# Editing a minibinder against a flatworm NIP7 homolog

The target was the 60S ribosome subunit biogenesis protein NIP7 homolog from Platyhelminthes, or possibly one domain of it.

Target sequence: MRRLKANEHRVLVEKINKYIQDASVLLERSGEKYDFYFHRDRVFYCRVDLAKKAESVSRKNLLSFGTCFGKFTKGGKFRLHITALPYLAPYAKNRIWVKPAAEQHFLYGQHVLKSGLARVSEDISQYDGAVIMSMNDIPLGFGVAAKSTSQMKNTDPMTIIAFHQADIGEYIRSEETIV

Starting binder, 67 residues: SEKIILNPDPIPFPKEEFEEILKILLKLAGNGKKSKKYIKYFKEHFNSLYERTKDKDRFPPYLKILQ

The predicted pose of the binder on its target:
């Protein structure tokens, strides 16, 4: 395990800031210091004192520590894993609420259509990150706005208004999201 | 070889939010053959994580939902 390099940290923060105003809010929680670490092709968000204990574990025996936030892609981008959702959702700058039928579709990996839109944050720009919400305010996953807020109001029912990125159904489909 | 998991917040959702998420996941899993296999993996990994955590007071509320 190691801390992130400067270029890795920049790419990670750029991705996080698509969903929250300022990634630095994640570096301290309840008086404790947190950081991001690279281990076995994954990025982990972890309390600094726990990460120090993880350093004493051999690379081969250490499976996970803290919370997996995701992976760097071959294209030099960062892909968030669903396990980041609990830490980002409280600070989400943009939210898209979906109707019950669209909730089911989203949880099967489908994009959100206008016909499934229940409520939306004001002032979303096209391609902003958004947290996809149920009508009872449960975060369902990550999306990317396909349209601005004003465009979402003025488009036909079959138009995609948000692209699917990740959903809580991944807790069932992927062992990595459980640990 | 032994695999080690160190997680400072083994239950990252608030209790009420996690309970609703778990209900959604159980409904999503449905009666499908793949879904039943994934539910079994989720329960086994969750219980294993619970037994390893030192802060069990954050953990107990949603074990009843899994049982």
């Amino acid at each position: 395990m190691r801390r992130l390099k400067a270029n890795e940290h920049r790419v990670l923060v750029e991705k996080i800031n698509k969903y929250i105003q300022d990634a630095s809010v994640l570096l301290e929680r309840s008086g404790e210091k947190y950081d991001f670490y690279f281990h076995r092709d994954r990025v982990f968000y972890c309390r600094v004192d726990l990460a120090k204990k993880a350093e004493s574990v051999s690379r081969k025996n250490l499976l996970s520590f803290g919370t997996c936030f995701g992976k760097f892609t071959k294209g030099g981008k960062f892909r968030l894993h669903i396990t980041a959702l609990p830490y980002l959702a409280p600070y989400a700058k943009n939210r898209i609420w979906v109707k019950p039928a669209a909730e089911q579709h989203f949880l099967y990996g489908q994009h959100v259509l206008k016909s499934g839109l229940a409520r939306v944050s004001e002032d979303i720009s096209q391609y902003d990150g958004a947290v996809i919400m149920s009508m009872n305010d449960i975060p369902l996953g990550f999306g990317v706005a396909a349209k601005s807020t004003s465009q979402m109001k003025n488009t036909d029912p079959m138009t995609i208004i948000a692209f699917h990125q990740a959903d809580i159904g991944e807790y069932i489909r992927s062992e990595e999201t459980i640990v | 070889s032994e695999k080690i998991i160190l997680n400072p917040d083994p239950i990252p959702f608030p209790k009420e939010e996690f309970e609703e998420i778990l209900k959604i996941l159980l409904k999503l899993a449905g009666n499908g053959k793949k879904s039943k296999k994934y539910i079994k993996y989720f329960k086994e990994h969750f219980n294993s994580l619970y037994e390893r955590t030192k802060d069990k007071d954050r953990f107990p509320p949603y074990l009843k939902i899994l049982q």

The binder's N-terminal loop ran along target L63 to G66, joined to it by backbone hydrogen bonds, and continued past target P86 and Y87. Its first two helices covered a largely hydrophobic surface around target I138, I168, Y171 and I172.

All structures and effects on binding here were computed, not measured, and may be mistaken. Each mutant was made from the best design so far, called the parent sequence. Residues belong to the binder unless labelled as the target's.

## 1. I4Y + K27L

I4 rested on target V57 within the backbone-paired loop, while K27 only grazed target Q104. Predicted affinity was lower. The mutant could not be placed reliably, so the cause was uncertain, though tyrosine may have been too bulky beside target V57.

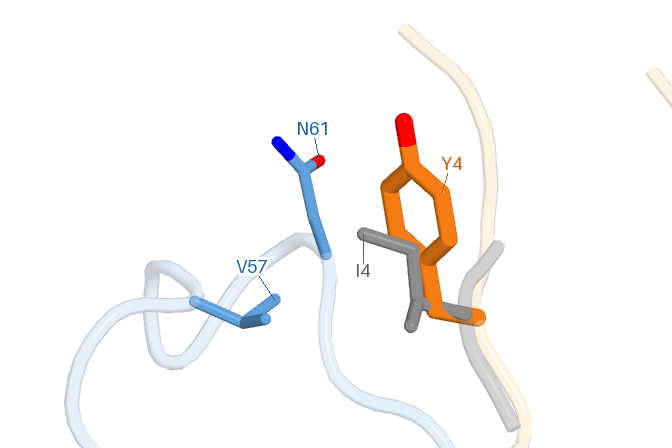
I4Y near target V57 and N61, with the old side chain gray, the new one orange and target residues blue. These views use one predicted model apiece and draw its polar contacts as dashes; the text follows the consensus of the predictions, so the two can differ.

## 2. L6V + I39V

L6 lay against target L50, A54 and F65, and I39 had no steady partner. The ranking hardly moved. The shorter V6 lost target L50 and the backbone bond to target G66, and D9 lost its salt bridge to target R29. V39 and L28 both reached target I172, perhaps compensating.

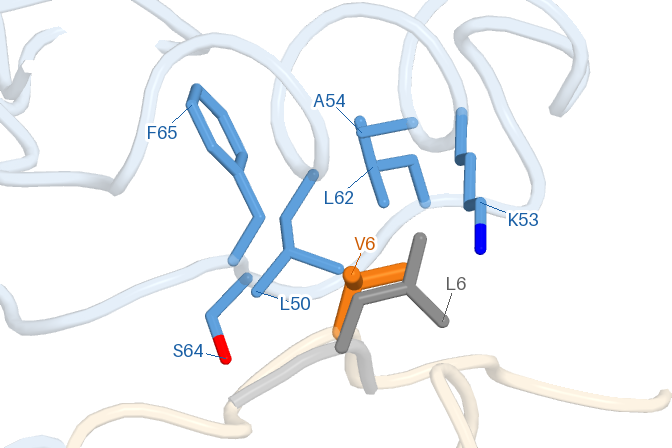
L6V among target L50, A54 and F65.

## 3. F13N + I21F

F13 touched target P86 and Y171, and I21 met target I138 and I168. The calculation disfavored this pair and gave no dependable pose. Asparagine may have removed useful nonpolar surface, or phenylalanine may have crowded the target isoleucines.

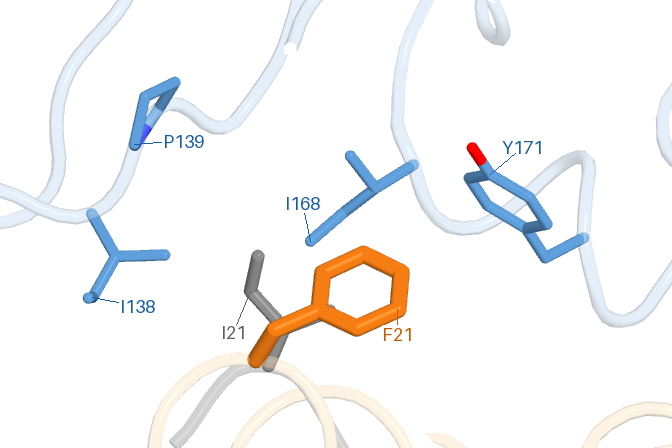
I21F beside target I138, I168 and Y171.

## 4. P12M + F13L + K27L

P12 and F13 together covered target P86, Y87 and Y171, while K27 skimmed target Q104. This mutant underperformed in silico, and its position was uncertain. Losing proline could have loosened the loop, but a later replacement there was tolerated. K27L, shared with mutant 1, was also a suspect.

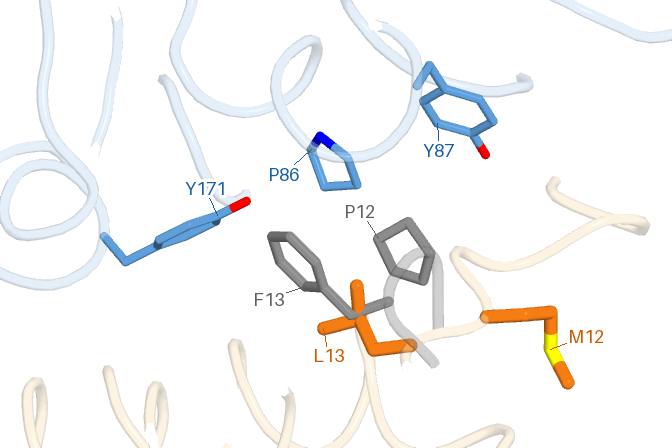
P12M and F13L near target P86, Y87 and Y171.

## 5. I24N + Y38W + Y41K

I24 contacted target I138, Y38 leaned on target I172 and R173, and Y41 brushed target I178. Together the edits were predicted to weaken binding. No trustworthy pose emerged. Asparagine plausibly suited target I138 poorly, since burying an amide without hydrogen-bond partners is costly.

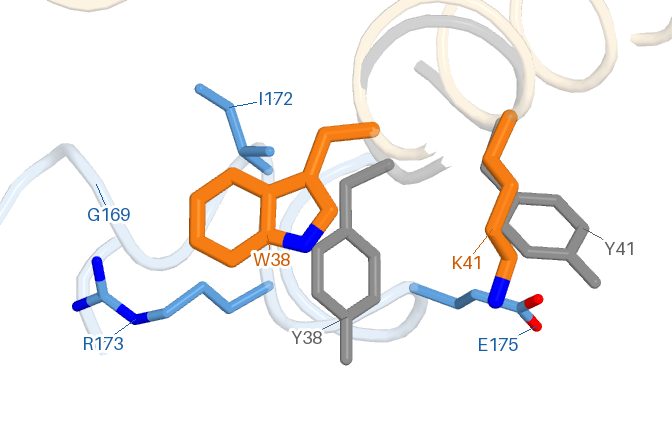
Y38W and Y41K, overlaid on the parent's pose, near target I172, R173 and E175.

## 6. S1L + E20Y + L28V

S1 made slight contact with target N61, E20 lay on target I138, and L28 sat against target L107 and Y108. The mutant ranked lower, with no convincing placement. Valine is shorter than leucine and less suited to helices, so it may have served this patch less well.

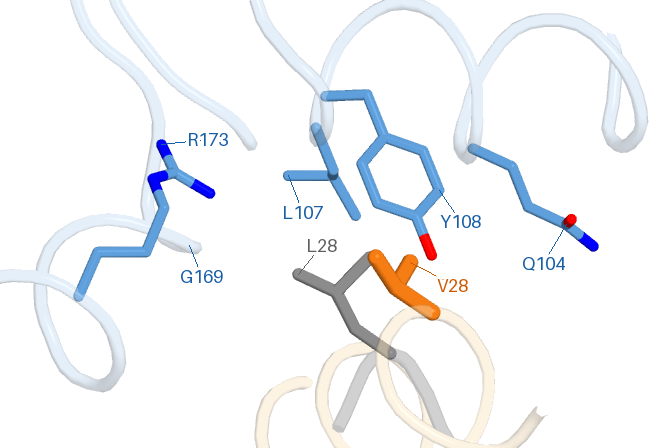
L28V near target Q104, L107 and Y108.

## 7. S1Q + I21V + L25F

S1 was at the fringe by target N61. I21 touched target I138 and I168, and L25 touched target I168, Y171 and I172. Predicted affinity was essentially unchanged, although the pose was unreliable. Both helix positions stayed hydrophobic, and shrinking one might have made room for enlarging the other.

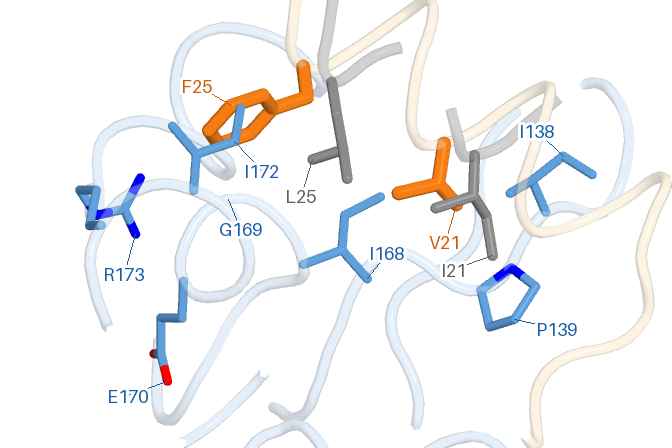
I21V and L25F, overlaid on the parent's pose, near target I138, I168 and I172.

## 8. D9V + P12F + F46Y

D9 formed a salt bridge with target R29, P12 rested on target P86 and Y87, and F46 grazed target I178. The calculation showed no clear preference. The salt bridge vanished, F12 made only light contact, and Y46 had no steady partner. New contacts, including I11 with target Y171 and F13 with target P139, may have balanced these losses.

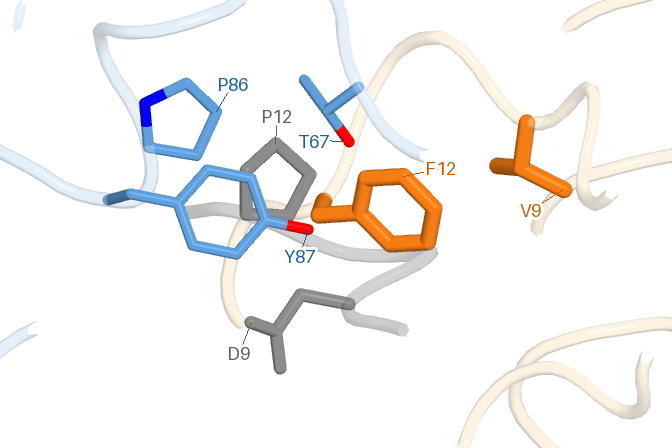
D9V and P12F near target T67, P86 and Y87, with the parent overlaid on the new pose.

## 9. P8N + F13W + Y38R

P8 lay against target R47, L50 and G66. F13 touched target P86 and Y171, and Y38 touched target I172 and R173. Predicted affinity was far higher, and this mutant became the parent sequence.

N8 hydrogen-bonded to target R47, while neighboring D9 gained a salt bridge to that arginine and a hydrogen bond to target Y34. W13 kept the old ring's partners. R38 hydrogen-bonded to the backbone of target Y171, I172 and S174, where a helix ends and exposed carbonyls can accept arginine's hydrogens. The added polar contacts probably helped, but no edit was tested alone.

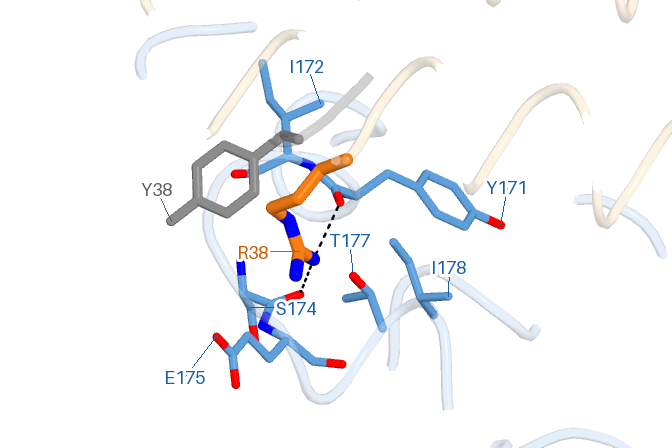
Y38R near target Y171, I172, S174 and E175, with the parent overlaid on the new pose.

## 10. L25H + K34E

L25 contacted target I168, whereas K34 had no lasting partner. The mutant was strongly disfavored by the calculation and could not be positioned with confidence. Since phenylalanine had seemed tolerable at 25, histidine's polarity was a likelier problem than its ring, though the charge reversal at 34 could also have mattered.

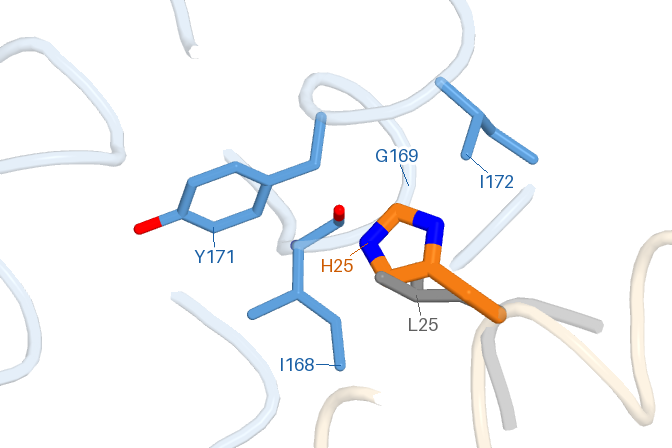
L25H, overlaid on the parent's pose, near target I168, Y171 and I172.

## 11. I39L + F42Y

In the parent sequence, I39 touched target I172 and F42 touched target Y171. The mutant performed about equally in silico. Both replacements kept those partners, as conservative edits often do, although F46 lost contact with target Y171.

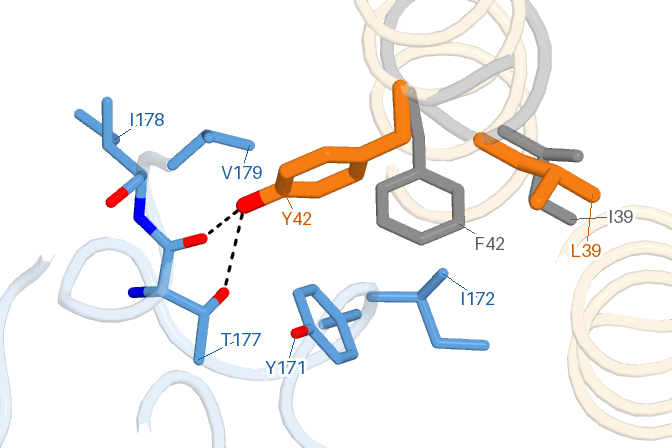
I39L and F42Y near target Y171, I172 and I178.

## 12. I5S + I24M

I5 lay on target L63 and V179, while I24 lightly touched several residues, including target I138 and L140. Weaker binding was predicted. S5 traded its hydrophobic contacts for a hydrogen bond to target S64, M24 settled against target I138 and L140, and W13 lost target Y171. An exposed hydrogen bond, competing with water, may not have repaid the lost packing.

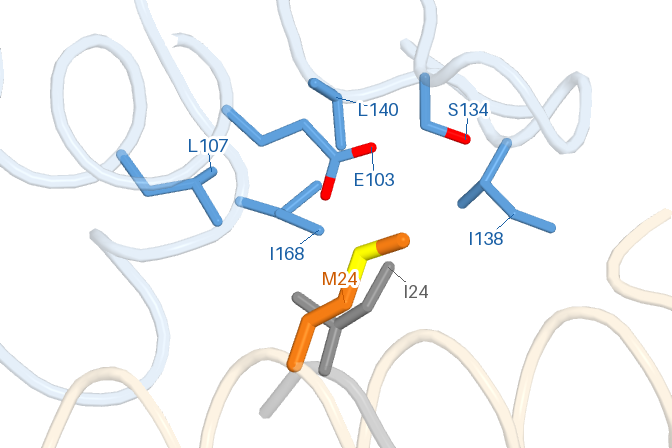
I24M among target L107, I138, L140 and I168.

## 13. I11P + G32D + F59I

None of these three loop residues had a steady target contact. The mutant outperformed the parent sequence in silico and replaced it. P11 met target P86, I59 met target K53, and D32 remained unengaged. W13 added target L85 and P139, although I4 and R38 each gave up some hydrogen bonding. Proline may have stiffened the loop in a useful shape, but its share of the gain was unknown.

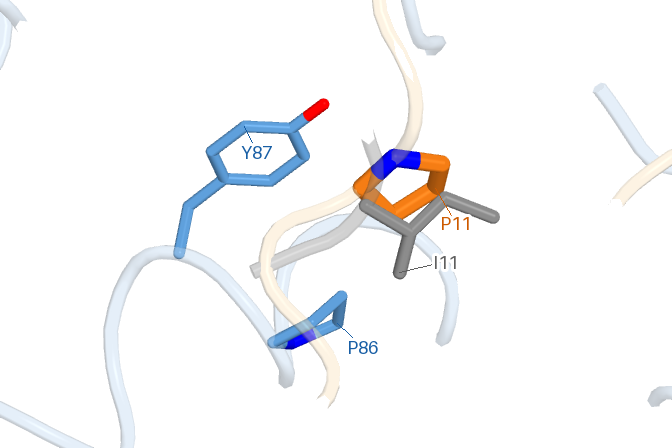
I11P beside target P86 and Y87.

## 14. W13V + R38V

W13 spanned target L85, P86 and P139. R38 touched target I172 and hydrogen-bonded to the backbone of target Y171. The mutant ranked about level with the parent sequence. V13 retained only target P86, V38 only target I172, and I4 regained a backbone bond to target S64.

The contacts did not readily explain this tolerance. It suggested that neither large side chain was essential here and pointed, without proof, toward P8N as a source of the gain in mutant 9.

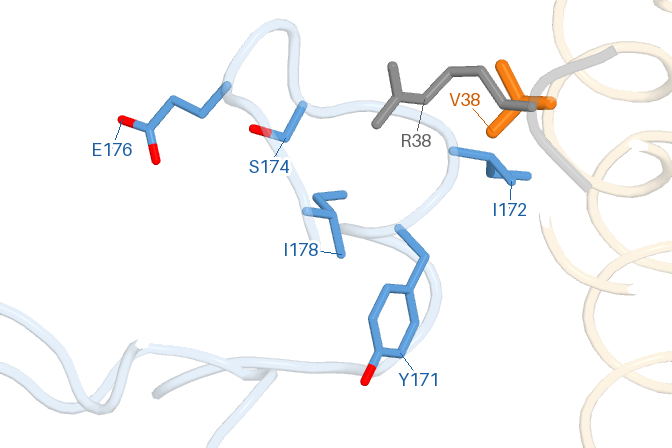
R38V near target Y171, I172 and S174.

## 15. N7H + F46Y

N7 rested on target G66, and F46 had no persistent partner. These edits were predicted to strengthen binding and were carried forward. H7 reached target V179, while Y46 just brushed target I178. N8 now touched target G66 and hydrogen-bonded to the backbone of target Y45 and R47, although D9 lost target Y34 and I21 lost target I138. Better seating of N8 was a plausible explanation. F46Y had also appeared in the neutral mutant 8, hinting at N7H without isolating it.

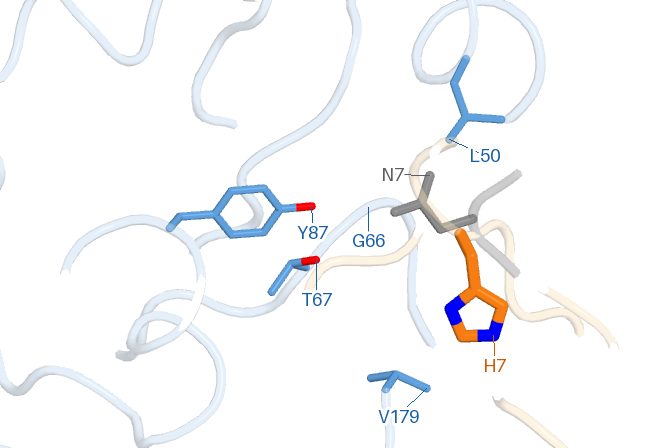
N7H near target G66, T67 and V179.

## 16. I24W + L28K

I24 contacted target I138, and L28 lay against target L107, Y108 and I172. The mutant ranked far lower and had no credible pose. Tryptophan may have overfilled the space, while lysine would have brought a charge into a hydrophobic patch near target R173.

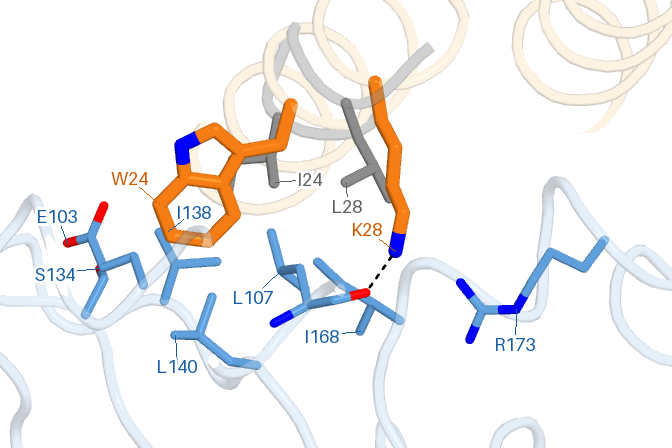
I24W and L28K near target L107, I138, I168 and R173.

## 17. K3L + S35A + L66K

K3 touched target L63 and sat near the like charge of target R40. S35 grazed target I172, and L66 had no steady contact. Predicted affinity stayed much the same. L3 shifted to target N61, while A35 and K66 remained peripheral. Removing the possible repulsion brought no evident benefit, perhaps because water already screened it.

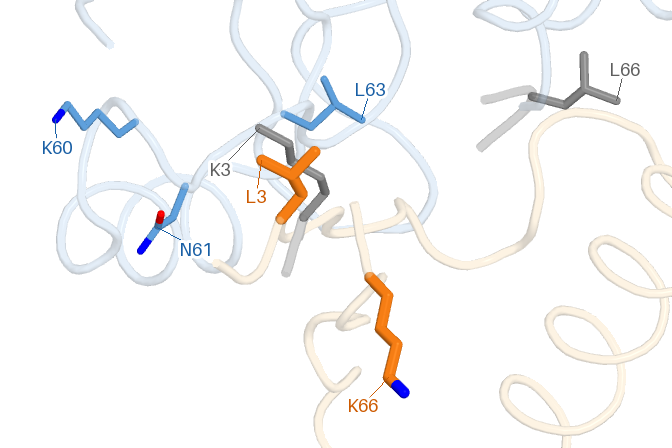
K3L, shown with L66K, and target K60, N61 and L63.

## The resulting design

Mutant 15 was the best overall. It ranked far higher than the start, with a confidently modelled interface, and carried N7H + P8N + I11P + F13W + G32D + Y38R + F46Y + F59I.

Final sequence: SEKIILHNDPPPWPKEEFEEILKILLKLAGNDKKSKKRIKYFKEHYNSLYERTKDKDRIPPYLKILQ

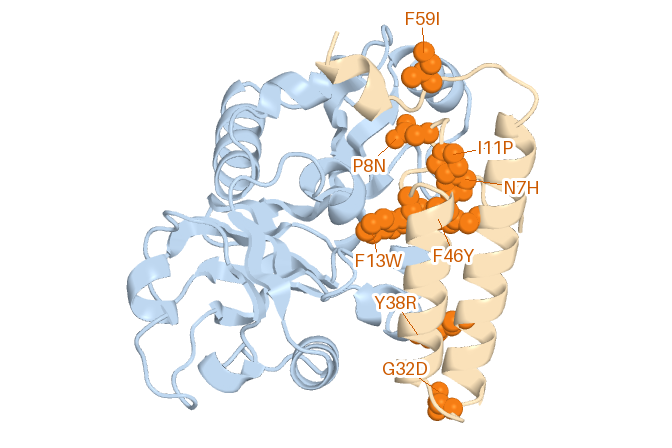
The final complex, with the target pale blue, the binder pale orange and the changed side chains as orange spheres.

## What this target wants from a binder

The predictions favored an extended loop paired with the target backbone from N61 to G66, with aliphatic I4, I5 and L6 covering target V57, L63, L50, A54 and F65. Beyond these, the best designs placed a small polar side chain, N8, among target Y45, R47, T67 and Y87. Nonpolar residues at 11 to 13 suited the surface around target P86, although position 13 did not always need a large ring.

On the helices, the calculations favored medium-sized hydrophobic residues at 21, 24, 25 and 28, facing target I138, I168, I172, L107 and Y108. An aliphatic residue at 39 and an aromatic one at 42 covered target I172 and Y171, while position 38 accepted arginine or valine.

Mutants with polar or charged residues at 5, 24, 25 or 28, or large rings at 4, 21 or 24, were disfavored. Because edits always came in groups, these are changes to treat with caution, not individually established causes.